Side-chain choices in a minibinder against a dATP/dGTP diphosphohydrolase domain

An exposed helix poses a mixed chemical problem: a binder must cover its nonpolar side chains while accommodating the polar and charged groups between them. The site considered here, on a dATP/dGTP diphosphohydrolase N-terminal domain-containing protein, consists mainly of one such helix and the loop that follows it.

Target sequence: MKPDYAKAIDATTQEVVDATLMWPNPANSAHEAYAVLAEEVDELWDHVKTNQKRRDVGAMYKEAIQVAAMAIRFAAEVANEERGRR

The binder is a 71-residue miniprotein with three helices.

Starting sequence: SSPYNEPVPAPDRERFHRLLRRYRYARAAGDAGRAARLEEELVALLARLIKISPDQARFMIREIGPVPPDQ

A model of the two together, with the target as the first chain:
């Protein structure tokens, strides 16, 4: 499989939108936002630790995109003070 | 996630996805006029639904837009 960075970036932007439509309120704290991101990373790890020959690559791809999207939400909504609940 | 965080209502989410699909097809077809009209609808809708500026909504929509389905 050849790398396709443009497709992954496109998918990440779509996931940021989709996740925000589902959870429109920004996290109330950096701790809360970190917990959300860490949960997505744990879910990605579940795919990674599955035997490579039996791994659902499509689901792993989607989970990796969800990790990227949550990191973007963290940066935009929590780490950017001008955007947060301040 | 938060127990007080309710999704944007399903009809609004479905309308957004329907418009987005049409936008992506218009972009792929090179139909600039239709794509521009759909973009303005998408920008207004997204900005309202997730409470971001129109400039931010436009940026996100344009980042999604041009890739046709490969299936």
């Amino acid at each position: 499989m050849k790398p396709d960075y443009a497709k992954a970036i496109d998918a990440t932007t779509q996931e940021v939108v989709d996740a925000t439509l589902m959870w429109p309120n920004p996290a109330n704290s950096a701790h809360e936002a970190y917990a959300v991101l860490a949960e997505e990373v744990d879910e990605l790890w579940d795919h990674v630790k599955t035997n490579q020959k039996r791994r659902d690559v499509g689901a792993m791809y989607k989970e990796a995109i969800q990790v990227a999207a949550m990191a973007i939400r963290f940066a935009a909504e929590v780490a950017n003070e001008e955007r947060g609940r301040r | 996630s938060s127990p007080y965080n309710e999704p944007v209502p399903a009809p609004d989410r479905e309308r957004f996805h329907r418009l987005l699909r049409r936008y992506r097809y218009a972009r792929a077809a090179g139909d600039a006029g239709r794509a521009a009209r759909l973009e303005e609808e998408l920008v207004a809708l997204l900005a309202r639904l997730i409470k971001i500026s129109p400039d931010q909504a436009r940026f996100m929509i344009r980042e999604i837009g041009p890739v046709p389905p490969d299936q």

All structures are computed, and each variant is judged by its predicted interface, with no affinity measured. Each is made from and compared with the parent, the best design up to that point.

1. P66N replaces a proline in binder helix 3 that has no consistent contact with the target. Predicted binding is improved, and this variant becomes the parent. Asn66 only grazes target Asp10. Binder Arg24 trades its salt bridge with Asp10 for a hydrogen bond to target Gln14, and binder Glu63 now lies near Asp10. These contacts do not readily explain the gain, though removing proline may relax the local backbone.

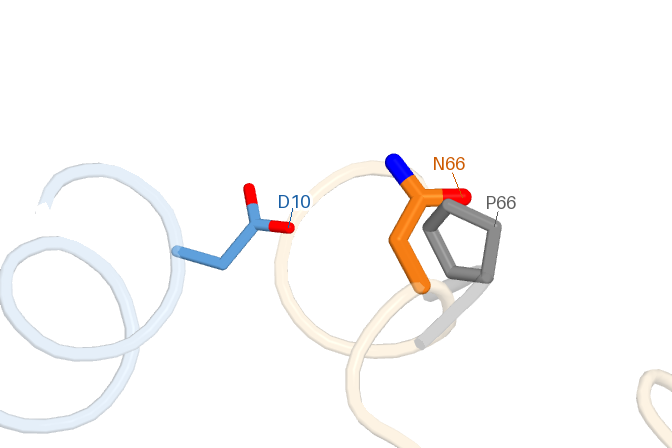
P66N beside target Asp10, with the old side chain in gray, the new one in orange and the target in blue. Each close-up shows one of several predicted models, with close polar atoms joined by dashes; a bond that most other predictions lack is treated as absent in the text.

2. E6L changes a glutamate in the binder's N-terminal loop that lightly touches target Met22 and Pro24. Predicted binding is essentially unchanged, and the parent is kept. Leucine makes the same glancing contacts, probably too peripheral for its hydrophobicity to count.

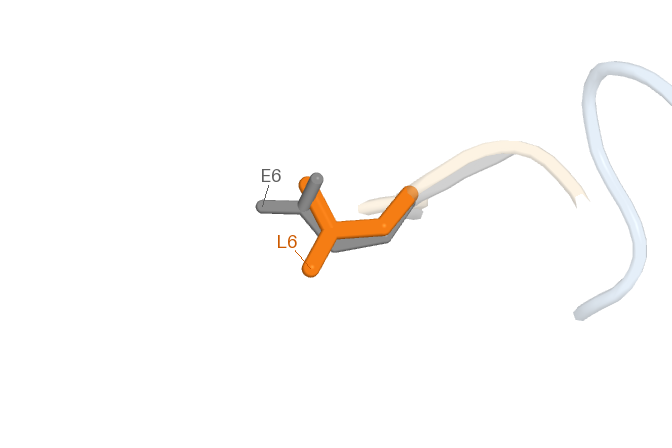
E6L, with no target residue near enough to be drawn.

3. E6S+L46F alters that same glutamate together with Leu46 of binder helix 2, which rests against target Val17. The pair is expected to reduce affinity. Ser6 brushes target Pro24 and Asn25, Phe46 reaches Leu21 as well as Val17, and binder Ile64 also meets Val17. The added contacts do not explain the loss; the ring may fit awkwardly, but neither change is tested alone.

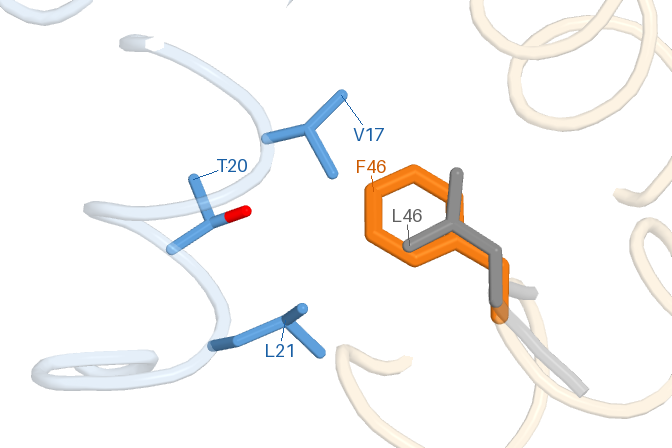
L46F with target Val17, Thr20 and Leu21.

4. N5I replaces a binder loop asparagine that lies against target Trp23 and Asn25 and hydrogen-bonds to the Asn25 backbone. Predicted binding is reduced. The complex can no longer be modelled with confidence, plausibly because an isoleucine side chain cannot supply that hydrogen bond.

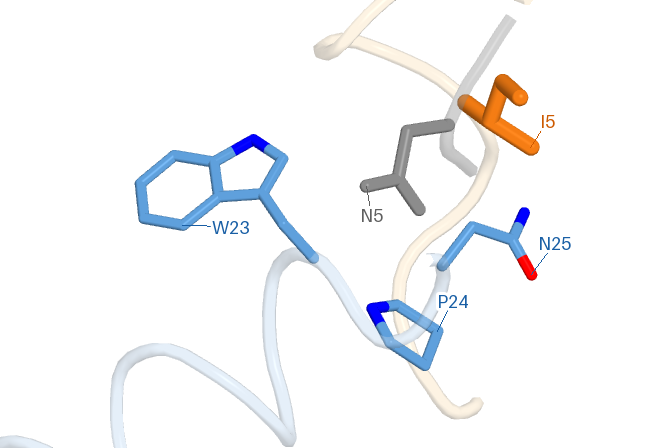
N5I with target Trp23, Pro24 and Asn25.

5. P7M+I50N changes binder Pro7, a loop residue touching target Met22, and Ile50, which covers target Thr20 and Leu21 from helix 2. Predicted binding is greatly reduced, and no reliable binding orientation emerges. Either a polar amide on a largely nonpolar patch or the loss of proline's rigidity could be responsible.

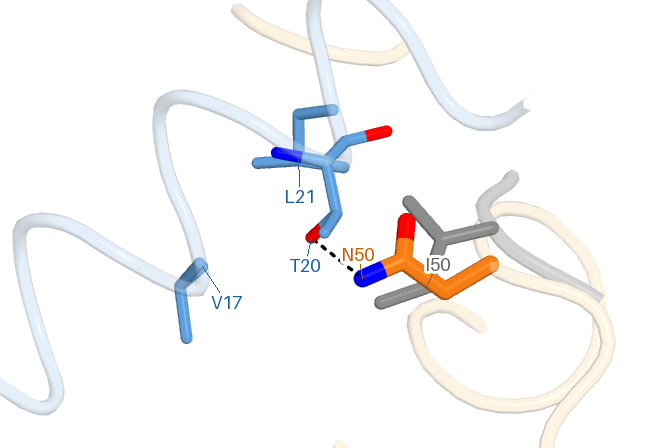
I50N with target Val17, Thr20 and Leu21.

6. R13H substitutes an arginine in binder helix 1 that lies across target Leu21 and Met22. The change is expected to reduce affinity sharply, and the binder's placement becomes uncertain. Arginine probably serves here as a long packing surface, which the shorter, stiffer histidine cannot reproduce.

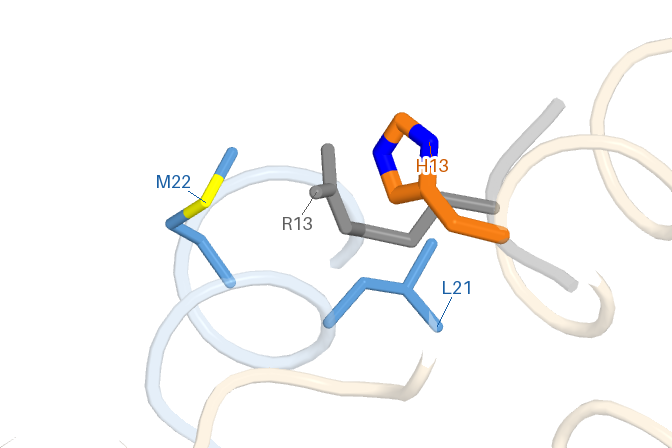
R13H with target Leu21 and Met22.

7. I64Q changes an isoleucine in binder helix 3 that sits against target Thr13 and Gln14. Predicted binding is reduced, with no dependable model of the complex. Both target residues are polar, but their methyl and methylene groups may be better matched by a hydrocarbon than by an amide.

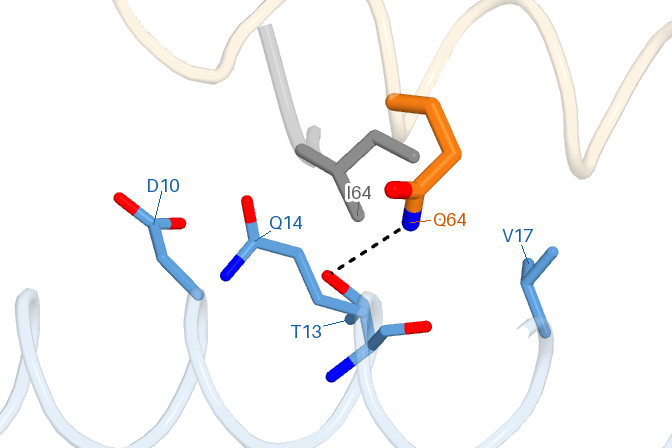
I64Q with target Asp10, Thr13, Gln14 and Val17.

8. N5M returns to the binder asparagine that contacts target Trp23 and bonds to the backbone of Asn25. This change is expected to reduce affinity, and the bound arrangement is unresolved. Flexible methionine fares like branched isoleucine, suggesting that the missing amide matters more than the shape of its replacement.

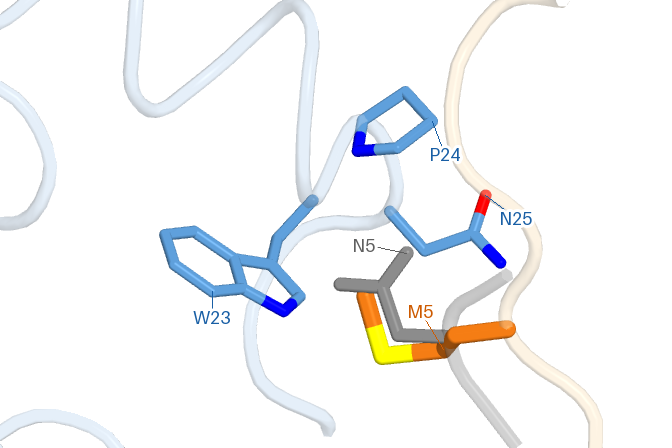
N5M with target Trp23, Pro24 and Asn25.

9. E63R reverses the charge of a residue in binder helix 3 that touches target Thr13 and lies near Asp10. Predicted binding is greatly improved, making this the new parent. Arg63 keeps the Thr13 contact and forms a salt bridge with Asp10, to which binder Asn66 now hydrogen-bonds. The likely reason is that one change both removes a repulsion and adds an attraction.

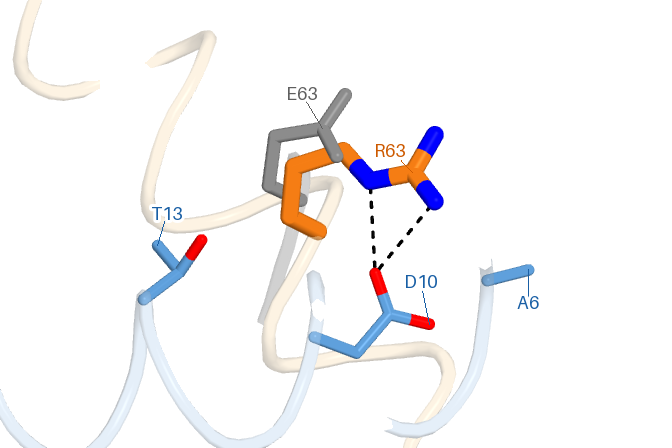
E63R with target Ala6, Asp10 and Thr13.

10. V8L lengthens a binder loop residue that contacts target Leu21 and Pro24 and shares a main-chain hydrogen bond with Leu21. A large reduction in affinity is predicted. Leu8 keeps both packing partners, but its backbone bond moves to target Met22. Although binder Leu46 gains contact with Leu21, binder Asn5 loses its hold on target Trp23 and Asn25. The larger side chain appears to push the loop out of register.

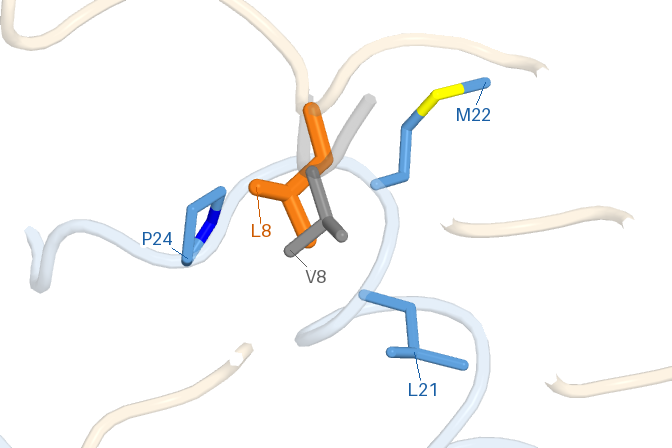
V8L with target Leu21, Met22 and Pro24.

11. M60W replaces the methionine in binder helix 3 that spans target Thr13, Val16 and Val17. Predicted binding is severely reduced, and the binder cannot be placed reliably. The rigid indole is probably too bulky for a space occupied by a slender chain.

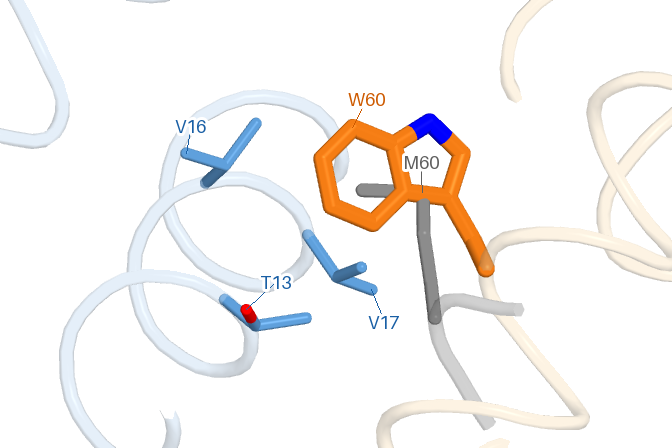
M60W with target Thr13, Val16 and Val17.

12. M60I puts isoleucine in place of the same methionine, over target Thr13, Val16 and Val17. It is expected to reduce affinity greatly. Ile60 scarcely reaches Thr13 and Val17, and binder Asn66 loses its hydrogen bond to target Asp10. Taken with tryptophan, this suggests that the position needs methionine's reach and flexibility as well as its hydrophobicity.

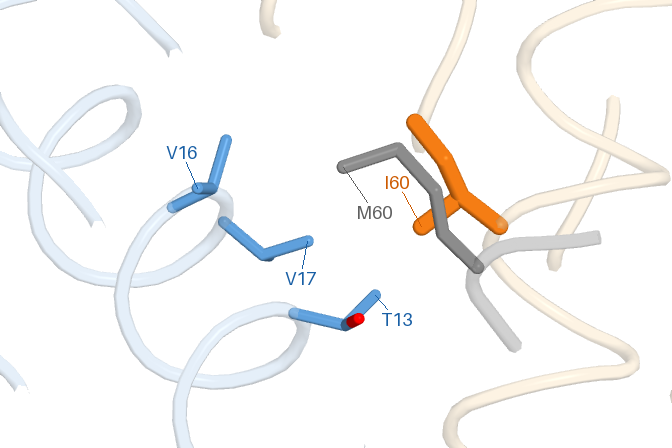
M60I with target Thr13, Val16 and Val17.

13. I64S shortens the binder isoleucine that meets target Thr13 and Gln14. Predicted binding is reduced. Serine retains only the Gln14 contact. Since both a small and a longer polar residue do worse here, nonpolar packing is the likely requirement.

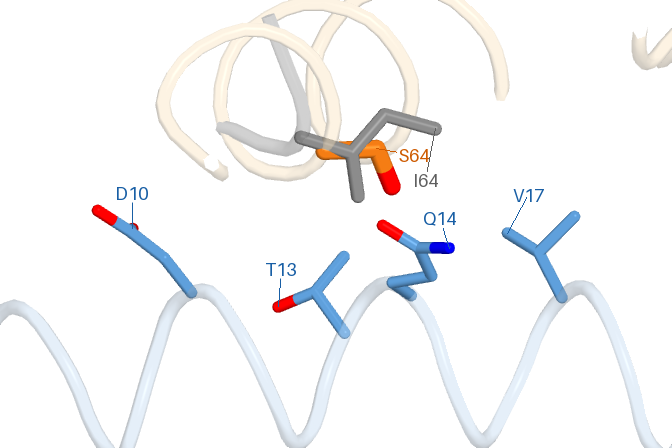
I64S with target Asp10, Thr13, Gln14 and Val17.

14. R63Y exchanges the binder arginine that pairs with target Asp10 and leans on Thr13. Predicted affinity falls steeply. Tyrosine preserves the Thr13 contact but cannot form the salt bridge, which implies that arginine contributes more than the mere absence of a negative charge.

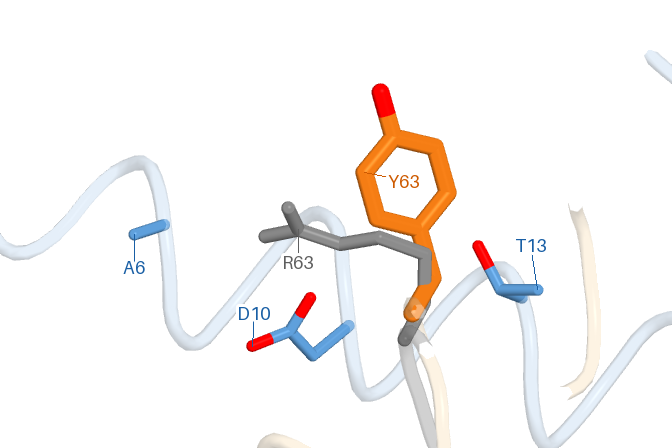
R63Y with target Ala6, Asp10 and Thr13.

15. Y4N+V67L alters loops at both ends of the binder: Tyr4 has no persistent target contact, while Val67 touches target Asp10. Together the changes are expected to enhance affinity, and both pass into the parent. Asn4 skims target Asn25, and Leu67 covers Gln14 as well as Asp10. Leucine's longer reach is a plausible cause, but the two contributions cannot be separated.

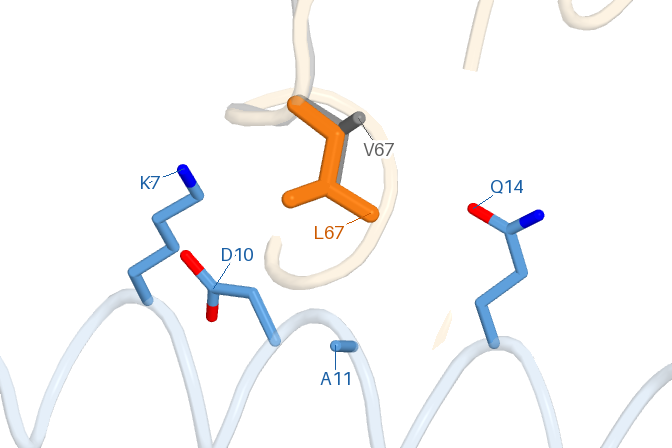
V67L with target Lys7, Asp10, Ala11 and Gln14.

16. R24S replaces an arginine in binder helix 1 that hydrogen-bonds to target Gln14. Predicted binding is about the same, so the parent keeps arginine. Ser24 makes no lasting target contact, and binder Asn66 disengages from target Asp10, while binder Ile64 and Leu67 gain contacts with target Val17 and Ala11, respectively. The new packing may offset the losses, or these hydrogen bonds may be worth little in competition with water.

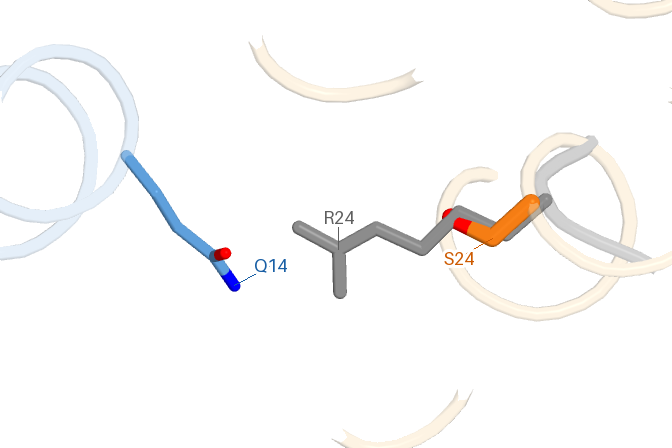
R24S with target Gln14.

17. E6I revisits the binder glutamate at the fringe of target Met22 and Pro24. The change leaves predicted binding effectively unaltered and is not carried forward. Isoleucine, like leucine, touches both residues only faintly, consistent with a position that stays mostly in solvent.

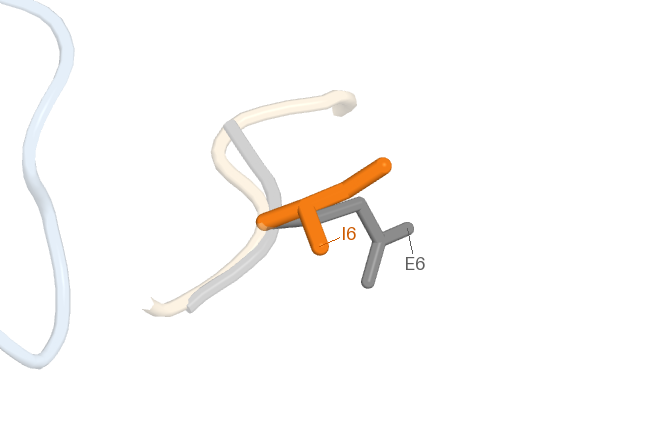
E6I, with no target residue close enough to be shown.

18. L49K+I50L changes neighbors in binder helix 2, both in contact with target Leu21 and the second also with Thr20. Predicted binding is strongly reduced. Both new residues keep those contacts and Leu50 adds target Val17, but the binder shifts on the target. Binder Arg13 gains a salt bridge with target Asp18, while binder Asn5 parts from target Trp23 and Asn25. Losing this loop attachment may outweigh the new bridge, though neither change can be blamed individually.

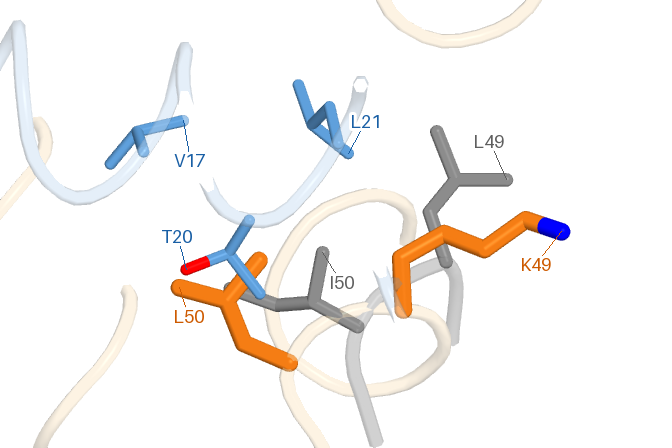
L49K+I50L with target Val17, Thr20 and Leu21.

The best design overall is variant 15, which carries Y4N+E63R+P66N+V67L. Its interface is modelled with confidence, and its predicted binding is greatly improved over that of the starting design.

Final sequence: SSPNNEPVPAPDRERFHRLLRRYRYARAAGDAGRAARLEEELVALLARLIKISPDQARFMIRRIGNLPPDQ

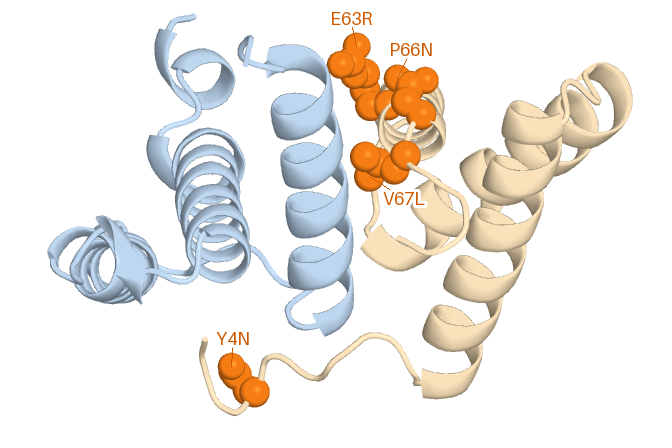
The final complex, with the target in pale blue, the binder in pale orange and the side chains that differ from the start as orange spheres.

The predictions favor a binder that fits closely over the target's helical strip of Thr13, Val16, Val17, Thr20, Leu21 and Met22. On the binder, this calls for a slender, flexible methionine at 60, a nonpolar residue such as isoleucine at 64, and a long side chain such as arginine at 13. Binder Pro7, Phe16, Leu46, Leu49 and Ile50 complete the cover, although Phe16 is untested and the others are changed only in pairs.

At one end of the strip, the predictions favor a positive charge opposite target Asp10. Arginine at binder position 63 gives the largest gain, with Asn66 and Leu67 alongside. At the other end, they favor a binder loop held against target residues Leu21 to Asn25, with a compact valine at 8 preserving the main-chain hydrogen bond and an asparagine at 5 bonding to the target backbone. Binder positions 6 and 24 appear more tolerant.

The choices to avoid in the binder are an acidic or neutral aromatic residue at 63, bulk or branching at 60, polar residues at 64, histidine at 13, hydrophobic replacements at 5 and extra length at 8. Added contacts elsewhere are not expected to help if they come at the cost of the loop's attachment.